Biochemist: What are the two sequences?

Structural biologist: The target is a bacterial cell wall hydrolase SleB domain-containing protein: MPTAQELLPDPNKPLSEHSELQLLAMVLFGEARGEPPQTREGIGHAIINRALHPSWWGRNLKEVILKPWQFSSFNGPEVILVIKPHQVDPNYRKLREPLRYESPQVWGDCCNAAIEAYKRLTQATLPDLVKGANHYYDTSIPAPRWADPEKFVLALPASRRGHEVRFYKL

The starting design is a 65-residue minibinder: QFPERMPTVDPKEHEEIEEFYERLKVVAAQNSEEEQLRWLQEELKKVTGNIALAIFILFLISVLQ

Co-folded model of the target and the binder:
């Protein structure tokens, strides 16, 4: 089982040259590092559900994580360069240098959530914390048009007080 | 003001974001930052129901201001 140190991204490599498990830890770091532990792991399970059920989002875990416009944490740096070609975006570095911006414990918690969700790729009997969900949003924003109440699965607590992350199986 | 996290998207929303991004690249290559800002403000008015795209446009506006 890889350690959190072994999962650290290499800032000198393209994102695509990282392992599946590194990429899963990185996407949870970008999407969920401030979320409650169950919600962070739940988002990991939603990403794994996409990998287990290939569709328009990708054929495997690496393709799912790297699919443009799916996980905003992976898109922000490159988008800024389109409109500000001379500006270094600090968010560009956070994903690739997590220990520059967060404690080893924060990174370790993201790695642990990634490892637990990742086990489901080879251990089909392990429980799915989000029961097949493959989409989510935080209620701090208006409901997306795809958030059909008949497709709602469950909600998990969000870091922002009074809000939750809602999970859907579309 | 920028929300902490965009929602996940569906295939139609994904296509709309990709189409917008291709237009953004052209506008950015041909126009000043002030012109880009005005264009983004007009594009935001056109967004209907694609919350992720609206947030993306708001983020770009915040970068230019």
């Amino acid at each position: 089982m890889p350690t959190a140190q072994e999962l650290l991204p290499d800032p000198n490599k393209p994102l695509s040259e990282h392992s599946e498990l590194q990429l899963l830890a990185m996407v949870l770091f970008g999407e969920a590092r401030g979320e409650p532990p169950q919600t962070r792991e739940g988002i990991g399970h939603a990403i794994i559900n996409r990998a287990l059920h290939p569709s328009w989002w990708g054929r495997n875990l690496k393709e799912v994580i790297l699919k443009p416009w799916q996980f905003s944490s992976f898109n922000g740096p490159e988008v800024i360069l389109v409109i500000k070609p001379h500006q270094v975006d600090p968010n560009y570095r956070k994903l690739r240098e997590p220990l520059r911006y967060e404690s080893p414990q924060v990174w370790g918690d993201c790695c642990n959530a990634a490892i637990e969700a990742y086990k489901r790729l080879t251990q089909a009997t392990l429980p799915d914390l989000v029961k097949g969900a493959n989409h989510y949003y935080d209620t701090s924003i208006p409901a997306p048009r795809w958030a059909d109440p008949e497709k709602f699965v469950l909600a998990l607590p969000a870091s922002r007080r009074g809000h939750e992350v809602r999970f859907y199986k579309l | 003001q920028f929300p902490e996290r965009m929602p996940t998207v569906d295939p139609k929303e994904h296509e709309e974001i990709e189409e917008f991004y291709e237009r953004l690249k052209v506008v950015a290559a041909q126009n000043s930052e002030e012109e880009q800002l005005r264009w983004l403000q007009e594009e935001l008015k056109k967004v209907t129901g694609n919350i992720a795209l609206a947030i993306f446009i708001l983020f770009l506006i915040s970068v230019l201001q």

Biochemist: Where do they meet?

Structural biologist: The binder's N-terminal loop runs along the target strand carrying His135 and Tyr136. Its helices cover target Trp56, Trp69 and a greasy stretch from Val79 to Ile83, while target Arg145 and Trp146 lie beside the start of the first helix. All structures and effects here are computed, with no experimental confirmation.

Biochemist: What happens with binder proline 7 to glutamate plus phenylalanine 56 to leucine?

Structural biologist: Pro7, in the loop, rests against target Tyr137, Ile141 and Pro144; Phe56, in the third helix, against target Trp69 and Val79. Predicted affinity falls sharply, and no reliable pose emerges. A charge in one nonpolar pocket and a smaller side chain in another could both cost, but their effects cannot be separated.

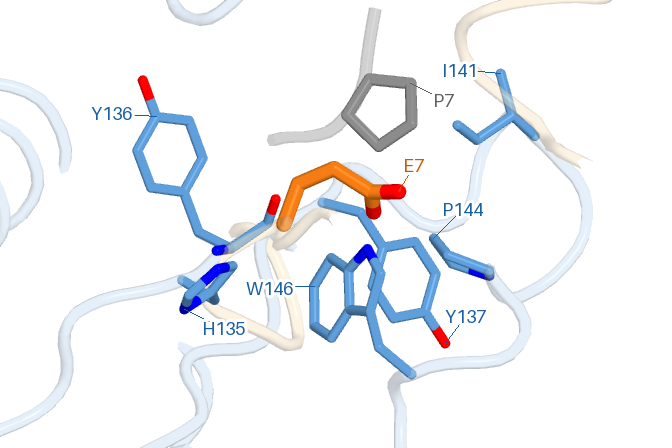
Proline 7 to glutamate, overlaid on the earlier pose near target Tyr137, Ile141 and Pro144, with the old side chain gray, the new orange and target residues blue. These views use one predicted model apiece and draw its polar contacts as dashes; the description keeps to bonds found in a majority of the models.

Biochemist: And binder glutamate 13 to alanine?

Structural biologist: This first-helix glutamate forms a salt bridge with target Arg145 and a hydrogen bond to target Trp146. The mutant is predicted to bind more weakly. Alanine only grazes the arginine, and binder Thr48 loses its backbone hydrogen bond there too. The carboxylate probably helps hold this target loop in place.

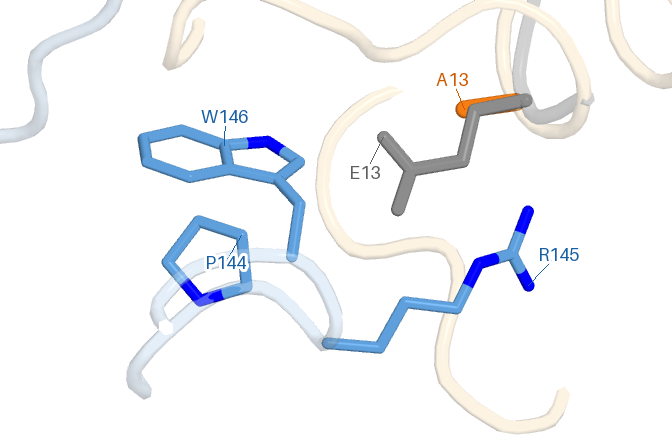
Glutamate 13 to alanine, with target Arg145 and Trp146.

Biochemist: What about binder phenylalanine 2 to methionine?

Structural biologist: Phe2, near the chain's tip, has no stable partner. Predicted affinity is essentially unchanged. Methionine merely brushes target Arg33, presumably too lightly to matter.

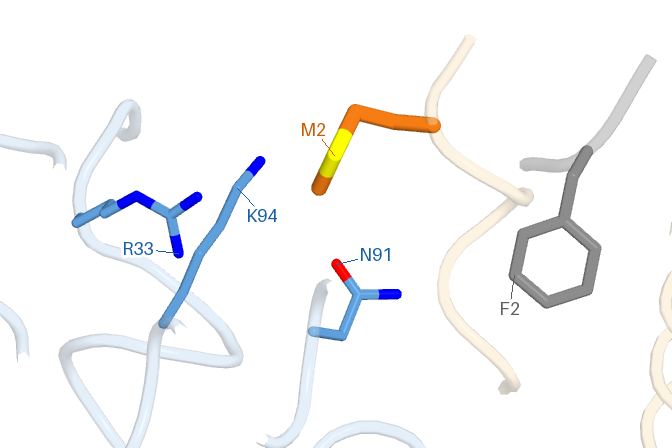
Phenylalanine 2 to methionine, overlaid on the new pose near target Arg33, Asn91 and Lys94.

Biochemist: Binder leucine 60 to valine?

Structural biologist: Leu60, in the third helix, lies against target Val79 and Ile83. The substitution is expected neither to help nor to hurt. Valine keeps both partners while nearby contacts shuffle, so a smaller hydrophobic group seems sufficient. The starting design remains the current lead.

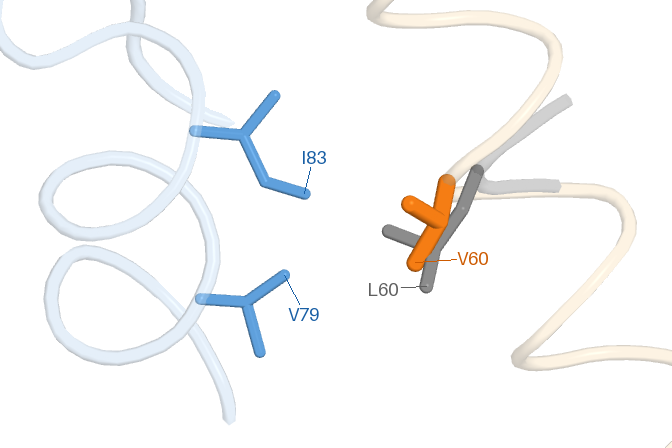
Leucine 60 to valine, with target Val79 and Ile83.

Biochemist: How about binder asparagine 50 to histidine with phenylalanine 56 to glutamate?

Structural biologist: Asn50, in the loop before the third helix, skims target Arg145, and Phe56 covers target Trp69 and Val79. This pair is expected to reduce affinity. His50 stays peripheral, Glu56 hardly reaches the tryptophan, and binder Tyr21 and Ala28 leave target Val82. Trading an aromatic ring for a charge on a greasy surface is the likelier cause, though it isn't isolated.

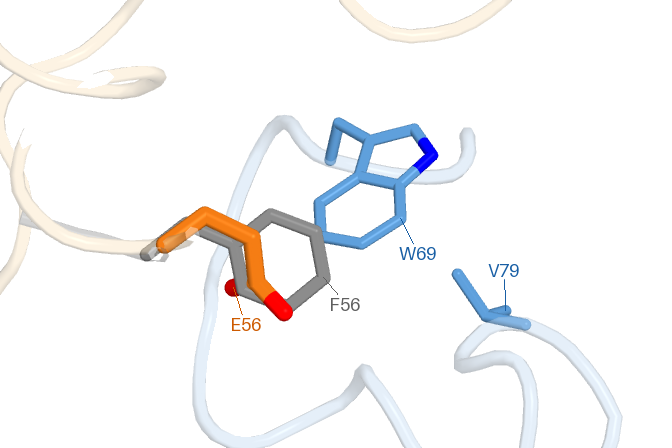
Phenylalanine 56 to glutamate, with target Trp69 and Val79.

Biochemist: Take binder methionine 6 to arginine and glutamate 16 to alanine.

Structural biologist: Met6, in the loop, leans on target Ser72, and Glu16, in the first helix, pairs with target Arg145. Together they are expected to hurt badly, leaving no trustworthy pose. Alanine cannot form that salt bridge, and arginine may fit poorly in methionine's place; either could be responsible.

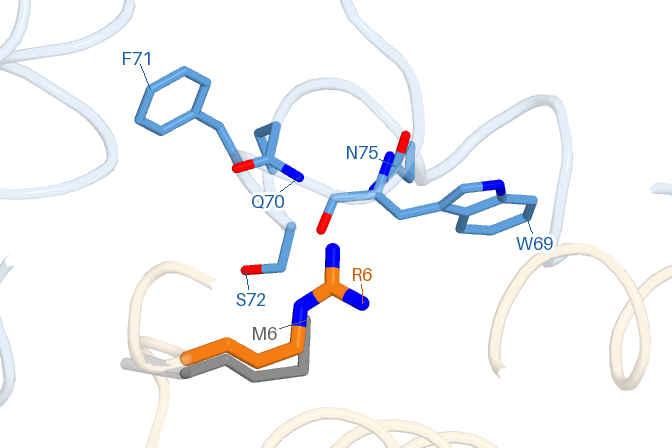
Methionine 6 to arginine, with target Trp69, Gln70 and Ser72.

Biochemist: And binder proline 11 to aspartate with glutamate 33 to tyrosine?

Structural biologist: Pro11 opens the first helix against target Trp56, while Glu33, in the second, forms a salt bridge with target Lys84. The mutant is predicted to bind far more weakly, and its placement is uncertain. Tyrosine gives up the charge pairing, and aspartate may be too short to cover the tryptophan, but neither can be singled out.

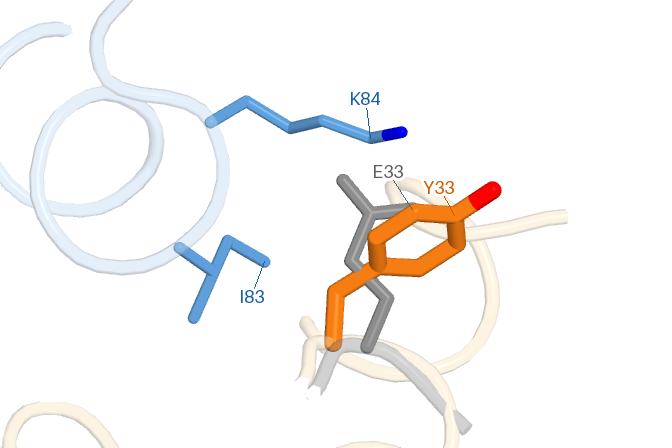
Glutamate 33 to tyrosine, overlaid on the earlier pose near target Ile83 and Lys84.

Biochemist: What of binder arginine 5 to histidine plus aspartate 10 to tyrosine?

Structural biologist: Both are loop residues. Arg5 forms salt bridges with target Glu35 and Asp138 and a hydrogen bond to the backbone of target Glu31; Asp10 sits against target Trp146. Predicted affinity falls steeply, with no dependable pose. Histidine, shorter and mostly neutral, probably cannot satisfy that acidic pocket, although tyrosine's bulk may also interfere.

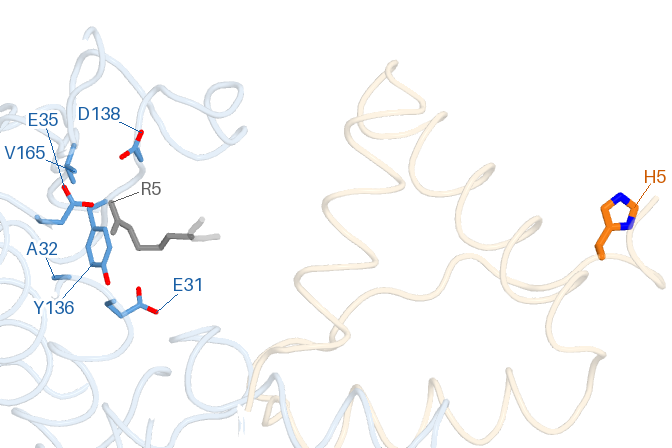
Arginine 5 to histidine, overlaid on the earlier pose near target Glu31, Glu35 and Asp138.

Biochemist: Binder proline 7 to leucine with phenylalanine 59 to methionine?

Structural biologist: Pro7 nestles among target Tyr137, Ile141 and Pro144, and Phe59, in the third helix, touches target Ile80. The combination is expected to hurt. Met59 keeps its partner, but Leu7 loses target Pro144, binder Met6 shifts off target Ser72, and binder Arg5 approaches the like-charged target Arg160. Proline's rigid ring may set the loop's path, though a cost from Met59 remains possible.

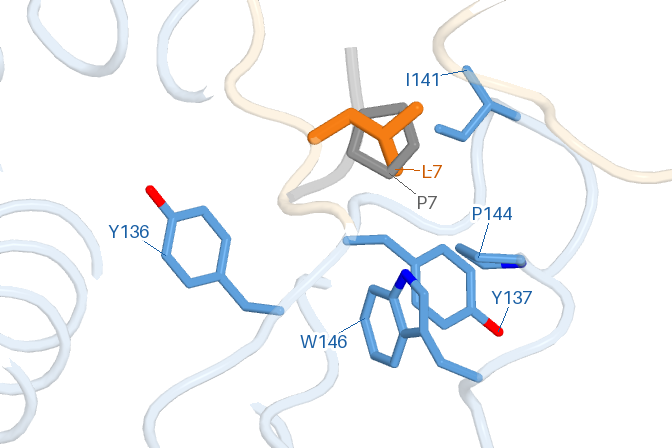
Proline 7 to leucine, with target Tyr137, Ile141 and Pro144.

Biochemist: What does binder proline 11 to glutamate do?

Structural biologist: It replaces the ring resting on target Trp56. Predicted affinity rises, and this mutant becomes the current lead. Glu11 still lies against the tryptophan, and binder Leu24 picks up target Ile83, though that also happens in mutants that gain nothing. The contacts don't really explain the result. Glutamate suits a helix's first turn, but so does aspartate, whose effect here is obscured by the accompanying Tyr33.

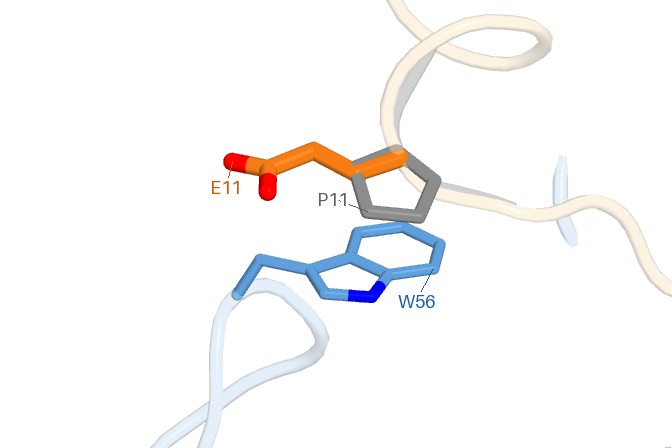
Proline 11 to glutamate, with target Trp56.

Biochemist: And binder threonine 8 to serine?

Structural biologist: Thr8, in the loop, touches target His135 and Tyr136, with hydrogen bonds to the Tyr136 backbone and to target Trp146. Predicted affinity holds level, so the current lead keeps threonine. Serine preserves those bonds, suggesting that the methyl group is dispensable. Binder His14 also switches its hydrogen bond from target Pro68 to Gln70.

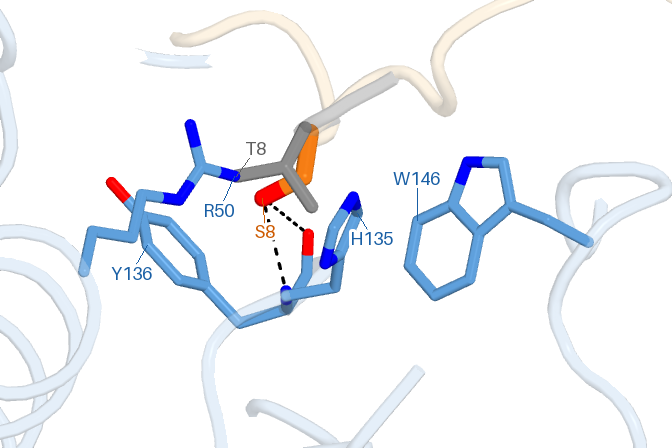
Threonine 8 to serine, with target His135, Tyr136 and Trp146.

Biochemist: How about binder glutamate 18 to glutamine with tyrosine 21 to phenylalanine?

Structural biologist: In the first helix, Glu18 grazes target Trp69, and Tyr21 contacts target Trp69 and Val82. The mutant is predicted to bind about as tightly as the current lead. Gln18 gains a hydrogen bond to the tryptophan and Phe21 adds target Val79, while binder Ile51 loses target Ile141. The ring at 21 seems to matter more than its hydroxyl, unless the substitutions offset each other.

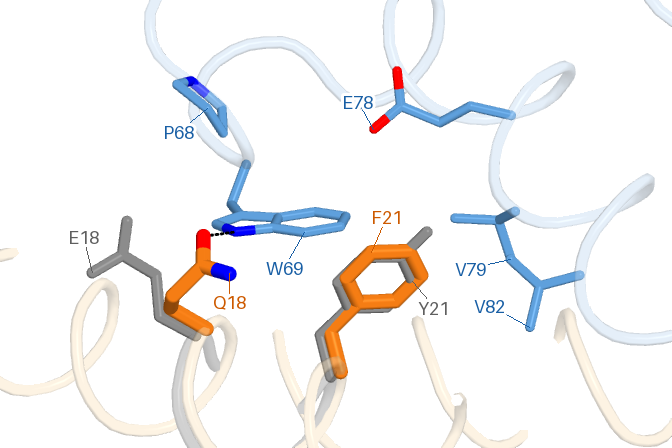
Tyrosine 21 to phenylalanine and glutamate 18 to glutamine, with target Trp69, Val79 and Val82.

Biochemist: Binder lysine 12 to glutamate?

Structural biologist: Lys12, early in the first helix, only just reaches target Arg145. Reversing its charge is expected to make little difference. A salt bridge does form, but binder Glu13 and Glu16 already engage that arginine, so another acid may be redundant.

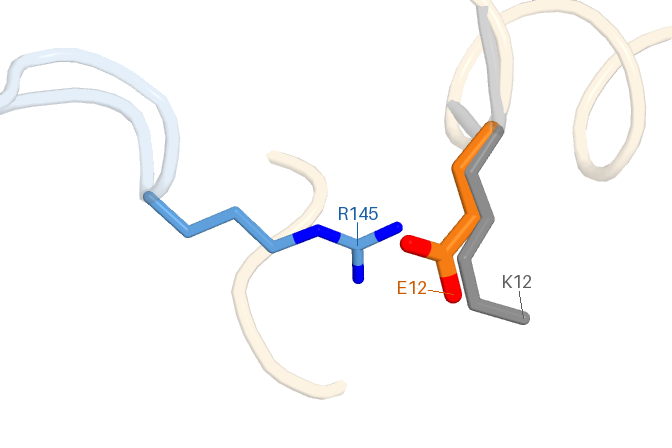
Lysine 12 to glutamate, with target Arg145.

Biochemist: And binder proline 3 to aspartate?

Structural biologist: In the current lead, this loop proline makes no consistent target contact. Predicted affinity hardly moves. Aspartate only brushes target Asn91, as fits a tolerant position at the interface's edge.

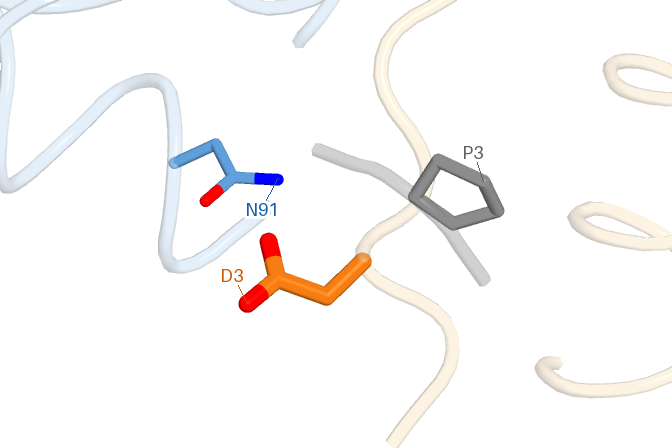
Proline 3 to aspartate, overlaid on the new pose near target Asn91.

Biochemist: What about binder threonine 8 to serine together with leucine 58 to arginine?

Structural biologist: Thr8 is bonded to target Tyr136 and Trp146, whereas Leu58, in the third helix, has no steady partner on the target. The pair is expected to enhance affinity, and both substitutions enter the current lead. Ser8 and binder His14 make the same hydrogen bonds as with serine alone, which was neutral. That points to Arg58 or the combination, yet Arg58 has no lasting target contact either. An effect on the binder's own surface or fold is only a guess.

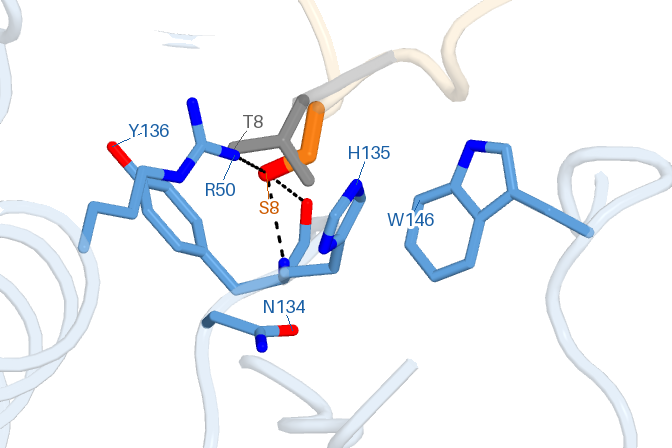
Threonine 8 to serine, with target His135, Tyr136 and Trp146.

Biochemist: Binder valine 9 to glutamine?

Structural biologist: Val9, in the loop, makes a backbone hydrogen bond to target His135. This substitution is expected to reduce affinity drastically, and no convincing pose remains. Glutamine has the same backbone atoms, so that contact doesn't explain the loss. Perhaps valine's compact, branched side chain keeps the loop extended.

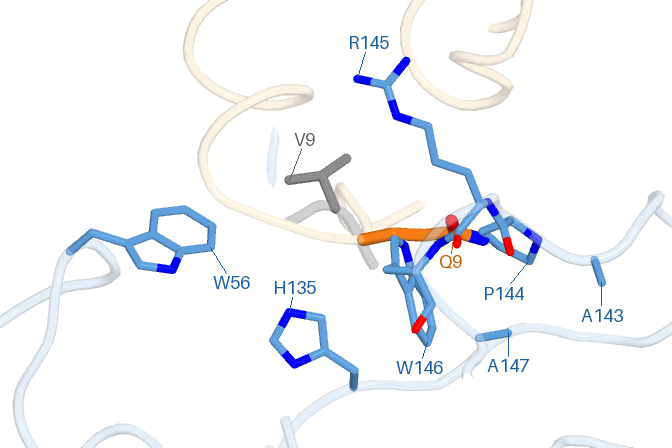
Valine 9 to glutamine, overlaid on the earlier pose near target Trp56, His135 and Trp146.

Biochemist: And binder phenylalanine 2 to methionine in this background?

Structural biologist: Phe2 now rests on target Lys94. Predicted affinity stays about the same, so the current lead stands. Methionine lightly touches target Phe29, Gly30, Arg33 and Lys94, again suggesting a loosely held tip.

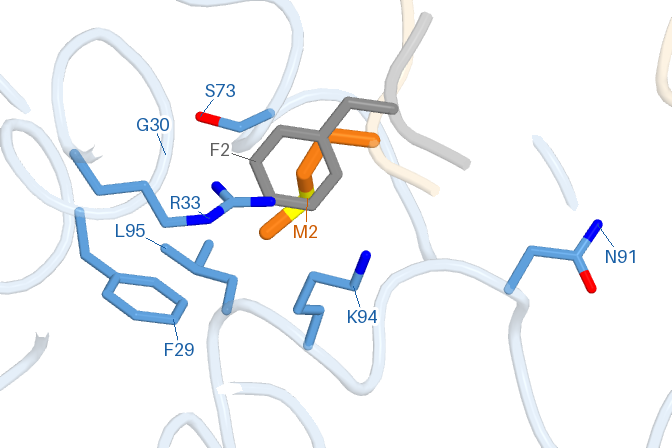
Phenylalanine 2 to methionine, with target Phe29, Gly30, Arg33 and Lys94.

Biochemist: Which design comes out best overall?

Structural biologist: The one carrying proline 11 to glutamate, threonine 8 to serine and leucine 58 to arginine. It is predicted to bind more tightly than the start, with a confidently modelled interface.

Its sequence is: QFPERMPSVDEKEHEEIEEFYERLKVVAAQNSEEEQLRWLQEELKKVTGNIALAIFIRFLISVLQ

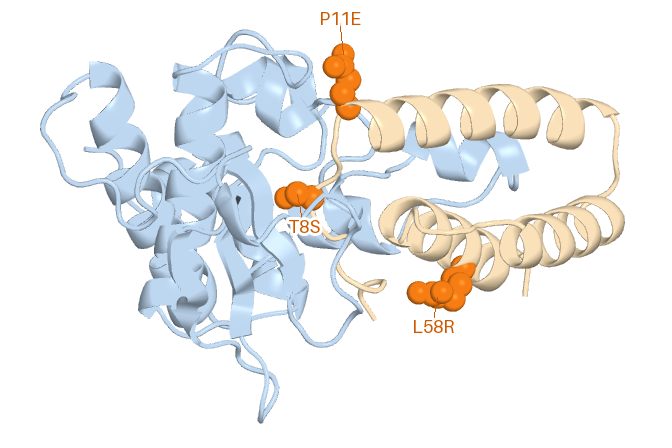
The final complex, with the target pale blue, the binder pale orange and side chains that differ from the start as orange spheres.

Biochemist: So what does this target want from a binder?

Structural biologist: The predictions favor an extended loop hydrogen-bonded to target His135 and Tyr136, with a small hydroxyl side chain at binder position 8 and valine at 9. They favor glutamate at 13 facing target Arg145, glutamate over proline at 11 beside target Trp56, and arginine at 58 alongside Ser8, for unclear reasons.

Other preferences rest on contacts and paired substitutions, so they are less certain: binder Arg5 in the acidic pocket, Pro7 against target Tyr137 and Pro144, Glu16 at target Arg145, and Glu33 at target Lys84. The surface from target Trp69 to Ile83 appears to want aromatic rings at binder 21 and 56 and hydrophobic groups at 59 and 60.

Binder positions 2, 3 and 12 look tolerant. The predictions argue against glutamine at 9, stripping away the established salt bridges, and placing charges at the nonpolar positions 7 and 56.